Mutating a nanobody against an Acidobacteriaceae glyoxalase-family protein

The target is a glyoxalase/bleomycin resistance protein/dioxygenase from Acidobacteriaceae.

Target sequence: MQLPFVHVELNTKDLEKTKAFYGELCGWEFNDATTEMGPYTTFLQGTLPSGGITTILDAPSPWLPYIGVEDIQAATDKAASLGANVFLRGHEVANVGWLSLLFDPNGTMVGLFQPVKM

Starting nanobody, numbered sequentially along the chain: QVQLQESGGGLVQAGGSLRLSCTASGRPDGIKYMGWFRQAPGKDREFVAAISDDGDSTDNAGSVKGRFTISRDNAKNTVYLQMNSLKPEDTAVYYCAALGVYTTDGFSIKLYWGQGTQVTVSS

Predicted structure:
């Protein structure tokens, strides 16, 4: 069974230039929020995959995809057995789901996400 | 805004030990995970170790397994990397990292980096 991407995050140094570029290129509409950790902007809300934009210094990847899984603990264990390094394991986000952050065997960052059942 | 300050780097002979510290300030509610990365000259930054906010879960890169131990003191907002049995190939700038998970939408993450501390292991 092929597992889908369910979310992507874009890490940018310049939020307004990014919104302008992708707004014109893709027709994306943006929803801005301010969090304790800084601004966060969403796009493609209600689609699969959905998207977010953050600002991060020295991000290991400009894009961070999240792969949808049915069992976050089992999927994270499998990734580790295949040579991934686990930075964050099965962190629960209330009313949203569970996520893991990994570095694959080549050092590429990737997320796993198990949504709450609706 | 989150600020990370590393300390404890230096010059050490092969087989020796060092303990790195990283103190976080300005921690918003979303900062839950901390870790260490390193970057040798001419190489990509690589994962070394990570620890959960309660200290119950740790992970280490295979190249340092059994030699490096990550720990934390939440009262001081500090994580430590105990580096034993050091080898010349451990020579690198070591960076502290903190991972925030935002509660808005539940999907956002932000990775913060310190300025780095040099570790040099002589043969």
């Amino acid at each position: 069974m092929q597992l889908p991407f369910v979310h992507v995050e874009l890490n940018t140094k310049d939020l307004e230039k990014t919104k302008a570029f992708y707004g014109e290129l893709c027709g994306w509409e943006f929803n801005d929020a301010t969090t304790e950790m800084g601004p966060y902007t969403t796009f493609l809300q209600g689609t699969l995959p959905s998207g977010g934009i953050t600002t991060i210094l020295d991000a290991p990847s400009p894009w961070l995809p999240y792969i949808g899984v049915e069992d976050i603990q089992a999927a994270t264990d499998k990734a580790a057995s295949l040579g991934a390094n686990v930075f964050l394991r099965g962190h629960e986000v209330a009313n949203v789901g569970w996520l893991s952050l990994l570095f694959d065997p080549n050092g590429t960052m990737v997320g796993l996400f198990q949504p709450v059942k609706m | 805004q989150v600020q990370l300050q590393e300390s404890g780097g230096g010059l050490v002979q092969a087989g020796g030990s060092l303990r790195l510290s990283c103190t976080a300030s300005g921690r918003p509610d979303g900062i839950k995970y901390m870790g260490w990365f390193r970057q040798a000259p001419g190489k990509d930054r690589e994962f070394v170790a990570a620890i959960s906010d309660d200290g119950d879960s740790t992970d280490n890169a295979g190249s340092v397994k059994g030699r490096f131990t990550i720990s934390r003191d939440n009262a001081k907002n500090t994580v430590y990397l105990q580096m034993n049995s050091l080898k010349p190939e451990d020579t690198a700038v070591y960076y502290c990292a903190a991972l925030g998970v935002y509660t808005t939408d539940g999907f956002s993450i932000k990775l913060y980096w310190g300025q780095g501390t040099q570790v040099t292991v002589s043969s």

Every structure and binding effect described here is computed rather than measured.

1. If F107G in CDR3 is tested, it should come out behind the running best, here the starting design. Binder F107 rests against target H7 and F113, whereas the glycine candidate cannot be placed reliably on the target. Losing the ring probably removes a hydrophobic anchor, and glycine may also loosen the loop. The mutation is dropped.

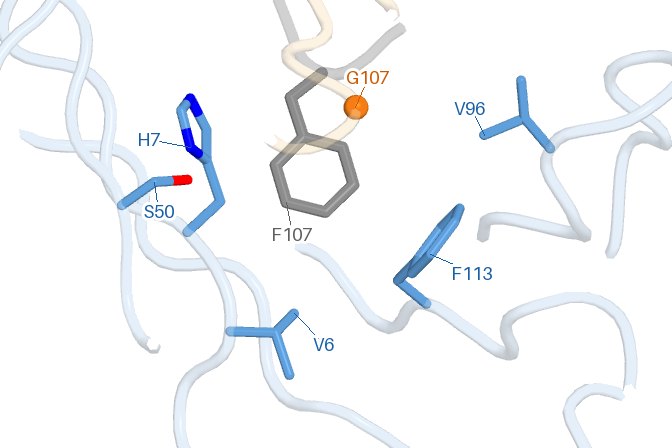
F107G near target H7, V96 and F113, with the old side chain gray, the new one orange and target residues blue. Each close-up shows one of several predicted models, with close polar atoms joined by dashes; the text counts only contacts that most of the models share.

2. Judged against the running best, G100F in CDR3 confers improved predicted binding. Glycine only grazes target M37, while phenylalanine packs against it, and binder I31 gives up its own contact there. An aromatic face suits methionine's flexible, nonpolar side chain, which plausibly explains the gain. G100F is carried forward.

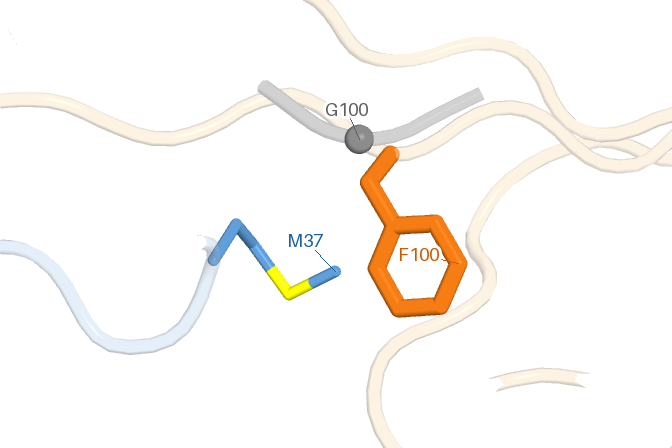
G100F beside target M37.

3. Within the binder, the CDR3 change K110Y leaves predicted affinity about the same. Lysine lies against target M37 and I56 and hydrogen-bonds to the M37 backbone. Tyrosine still touches M37 but bonds to the backbone of target P39, and binder S108 loses its hydrogen bond to target E9. These exchanges seem to cancel, and the running best stays.

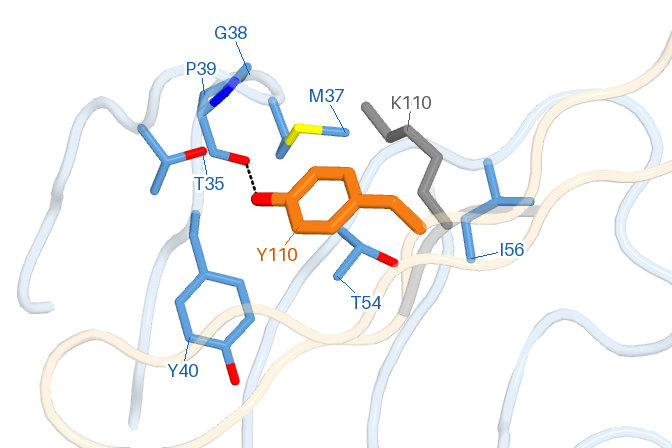
K110Y with target M37, P39 and I56.

4. What is modeled here is S108R+K110Y+L111W, all in CDR3, and it appears to enhance binding. R108 stays against target Y40 and hydrogen-bonds to T35 instead of E9, while Y110 covers target M37 and I56. W111 keeps leucine's contacts with target P60 and F87 and adds A59, L101 and M109. Elsewhere, binder Y33 gains a hydrogen bond to target H91, binder Y102 reaches target E36, and binder T104 leaves target Y40. The broad indole may fill a nonpolar patch better, but no candidate isolates its effect. All three mutations are kept.

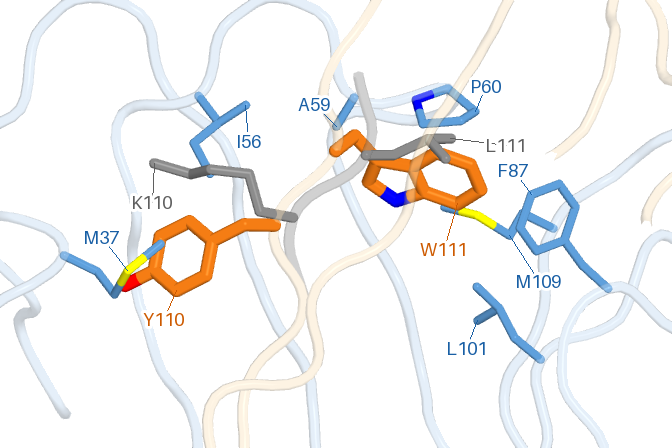
L111W and K110Y with target M37, I56, P60, F87, L101 and M109.

5. As a variant of the running best, Y33F+A50V+Y110R is predicted to be a far weaker binder. In CDR1, F33 lacks the hydroxyl that bonded to target H91 and no longer touches that ring. V50 in CDR2 still meets target F87, and R110 retains target M37 and I56 while adding a backbone hydrogen bond. The missing H91 bond is a plausible cause, though the mutations cannot be separated. None is kept.

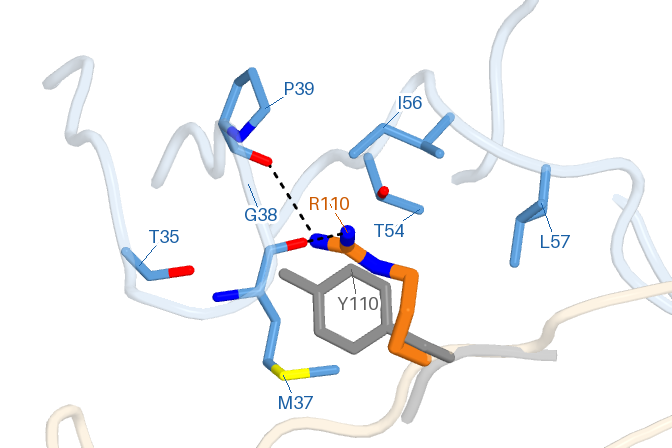
Y110R with target M37 and I56.

6. Relative to the running best, D59Q+V101K+Y102N makes the nanobody a much poorer predicted binder. In CDR2, D59 hydrogen-bonds to target N85 and the V86 backbone, whereas glutamine merely rests on V86. In CDR3, K101 keeps valine's contact with target H91, but N102 abandons the target's T35, E36 and M37. Binder Y33 and N60 also lose hydrogen bonds, so the cost is probably spread across several sites. The candidate is discarded.

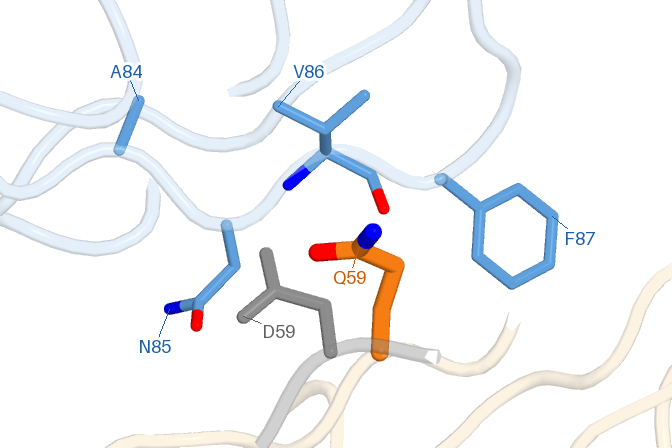
D59Q with target N85, V86 and F87.

7. If A50Y+V101I+W111Q is tested, it should come out far behind the running best. No dependable bound arrangement emerges, so the new contacts are unknown. Tyrosine may crowd target F87 where alanine fitted, and polar glutamine seems a poor match for the nonpolar patch under binder W111. V101I, beside target H91, is chemically milder. All three are dropped.

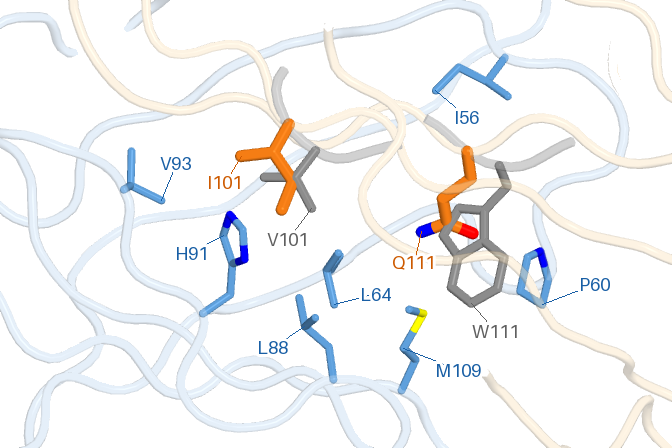
W111Q and V101I with target P60, H91 and M109.

8. Judged against the running best, F100V+Y102R confers sharply diminished predicted binding. Both original rings lie on target M37, with binder Y102 also spanning target T35 and E36. The candidate has no reliable placement, perhaps because neither a short valine nor a charged arginine replaces that aromatic cover. Both rings are retained.

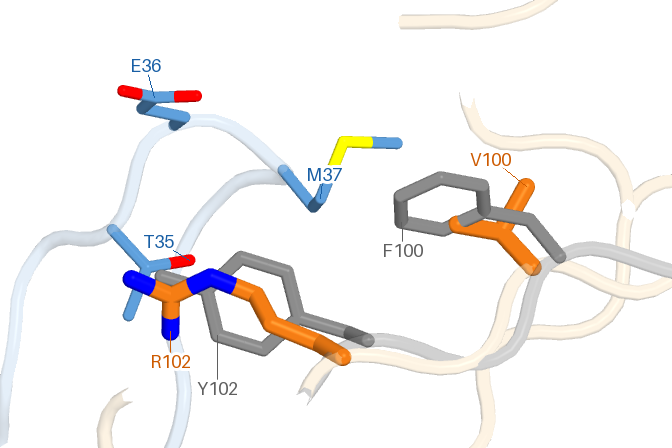
Y102R and F100V with target T35, E36 and M37.

9. Within the binder, the CDR3 change Y110M+Y112S greatly decreases predicted affinity. M110 preserves tyrosine's contacts with target M37 and I56, and S112 loses only a glancing touch on M37. Binder R108 even gains a hydrogen bond to the backbone of target P39. These contacts do not explain so large a drop, and the pair is set aside.

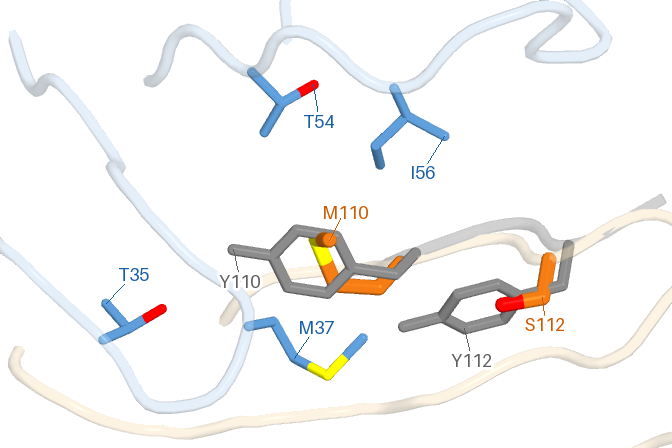
Y110M and Y112S with target M37 and I56.

10. The modeled change is G35V+D59M+W111I, and it appears to impair binding severely. The complex is too uncertain to read contacts from. Methionine cannot reproduce aspartate's hydrogen bonds to target N85 and V86, and isoleucine offers less surface than tryptophan. Valine adds bulk in CDR1, where glycine only brushed target F87. Any of these could contribute, and none is kept.

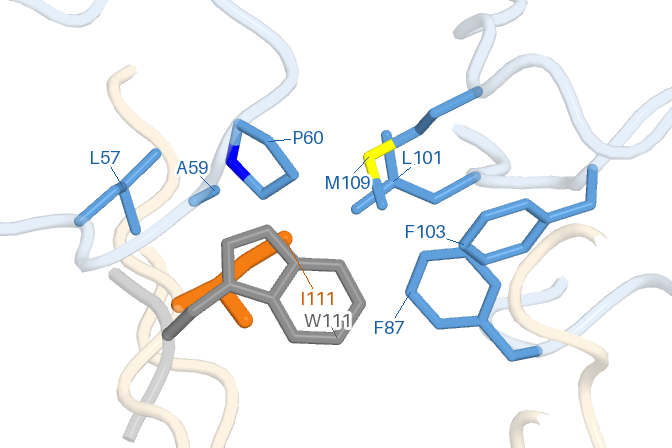
W111I with target P60, F87, L101 and M109.

11. As a variant of the running best, F107V+I109V is expected to bind far more weakly. Binder F107 now sits among target Y66, V93, L99 and F113, and valine loses both aromatic partners. Nearby in CDR3, V109 keeps isoleucine's contact with target L101. This suggests the missing ring matters more, although binder Y33 also loses its bond to target H91. The running best stands.

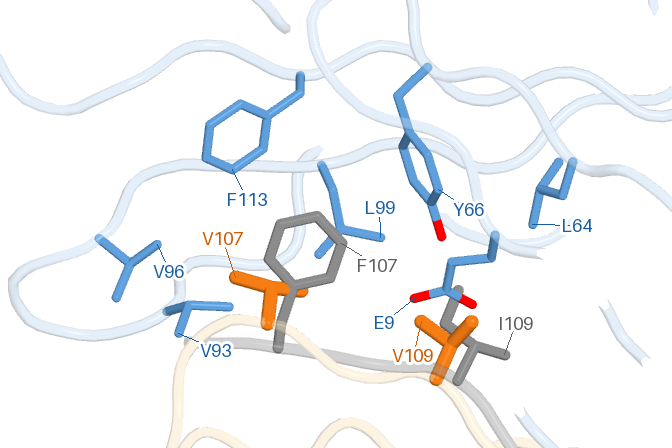
F107V and I109V with target Y66, V93, L99 and F113.

12. Relative to the running best, A50Y+Y110M+W111L gives a much poorer predicted binder. It settles into no trustworthy position on the target. Leucine at binder position 111 allowed a defined complex earlier, so crowding of target F87 by binder Y50, or the combination of changes, may be responsible. The candidate is dropped.

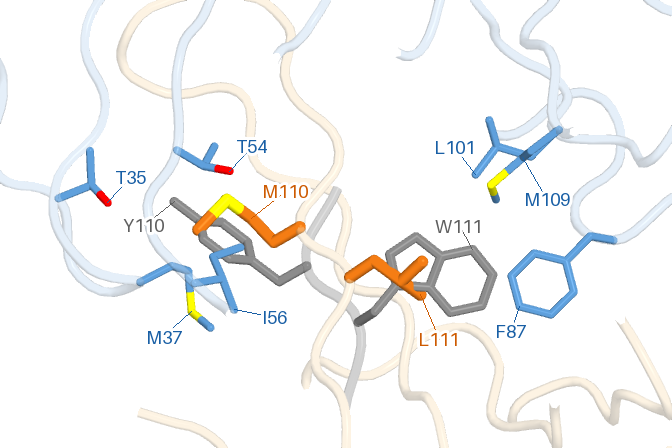
W111L and Y110M with target M37, I56, F87 and L101.

13. If D59A+T103E+Y112F is tested, it should finish far behind the running best. Alanine forfeits the hydrogen bonds to target N85 and V86. In CDR3, E103 stays on target V93 and bonds to target H91, which binder Y33 releases, while F112 sits more firmly on target M37. The new contacts apparently fail to repay the lost ones, and nothing is carried forward.

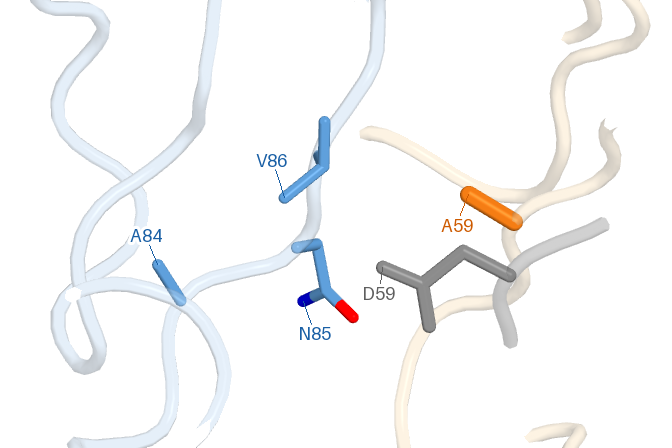
D59A with target A84, N85 and V86.

14. Judged against the running best, G35L+G106D+F107I confers much weaker modeled binding. L35 makes fuller contact with target F87, but binder framework residue F37 loses it. D106 in CDR3, like glycine, only skims the target. Of phenylalanine's partners, I107 keeps just target F113, and binder Y33 leaves target H91. Reduced packing at position 107 may again contribute. The set is rejected.

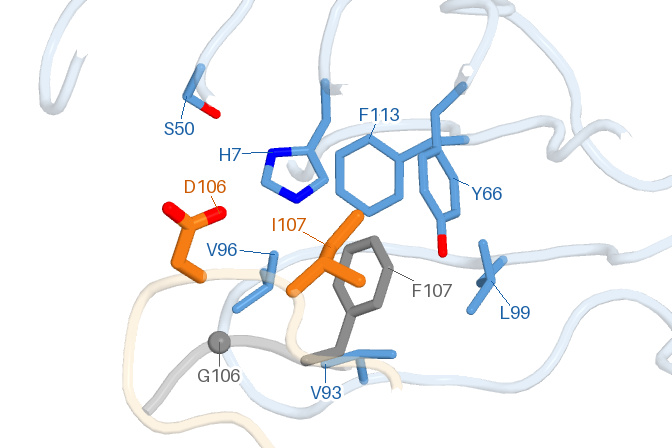
F107I and G106D with target H7, Y66, V96 and F113.

15. Within the binder, F107Y+Y110L greatly decreases computed affinity. Y107 keeps target Y66, L99 and F113 and trades V93 for H7 and V96, while L110 still covers target M37 and I56. Binder Y33 shifts its hydrogen bond from target H91 to the backbone of target R89. The added hydroxyl may suit this largely nonpolar site poorly, but the contacts give no clear answer. Neither mutation is kept.

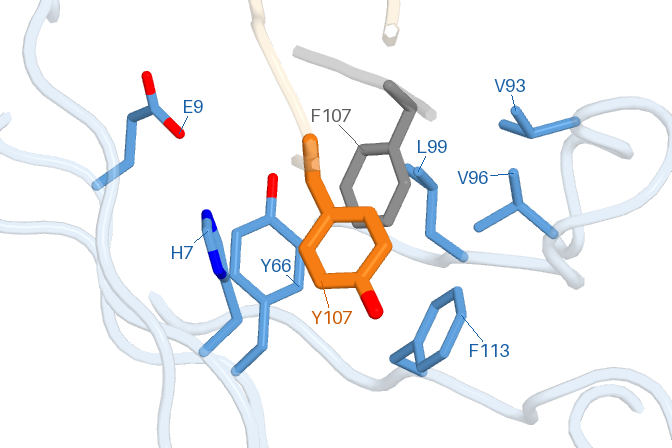
F107Y with target H7, Y66, V93, L99 and F113.

16. What is modeled in this case is D54K+T103S, and it appears to enhance binding. Position 54 in CDR2 makes no lasting target contact with either side chain, and S103 rests on target V93 as threonine did. The contacts do not explain the gain, though reversing the charge could suit a target that is acidic overall. Both mutations are kept.

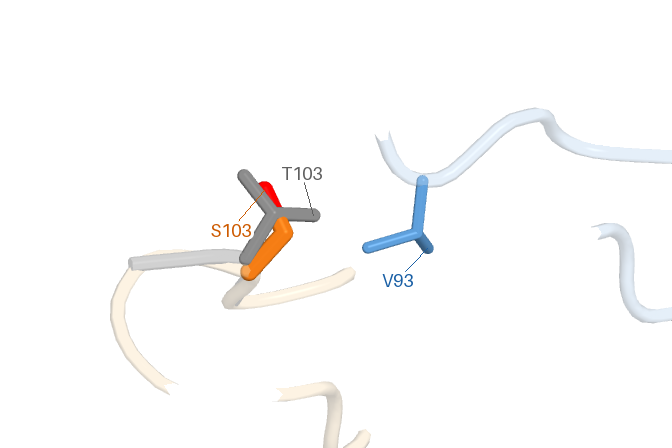
T103S beside target V93.

The overall best design carries D54K+G100F+T103S+S108R+K110Y+L111W. It is predicted to bind far better than the start, with moderate confidence in its modeled interface.

Final sequence: QVQLQESGGGLVQAGGSLRLSCTASGRPDGIKYMGWFRQAPGKDREFVAAISDKGDSTDNAGSVKGRFTISRDNAKNTVYLQMNSLKPEDTAVYYCAALFVYSTDGFRIYWYWGQGTQVTVSS

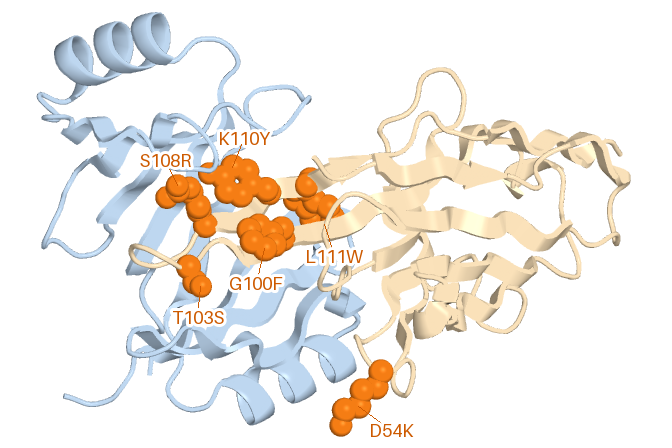
The final complex, with the target pale blue, the binder pale orange and side chains that differ from the start as orange spheres.

The predictions favor an aromatic-rich CDR3 on this target. Binder F100, Y102 and Y110 gather around target M37, although tyrosine at 110 is neutral when introduced alone. Binder F107 fits among target Y66, V93, L99 and F113, and the large W111 covers target F87, L101, F103 and M109. The binder's framework rings F37 and F47 and its small A50 add packing around target F87. The favored polar side chains make specific hydrogen bonds: binder Y33 to target H91, binder D59 to target N85 and V86, and binder R108 to target T35.

The predictions argue most directly against removing the ring at binder position 107. With less certainty, because the mutations come in combinations, they also disfavor replacing the aromatics at 100, 102, 110 and 111, giving up the hydrogen-bonding groups at 33 and 59, and adding bulk at 35 or 50.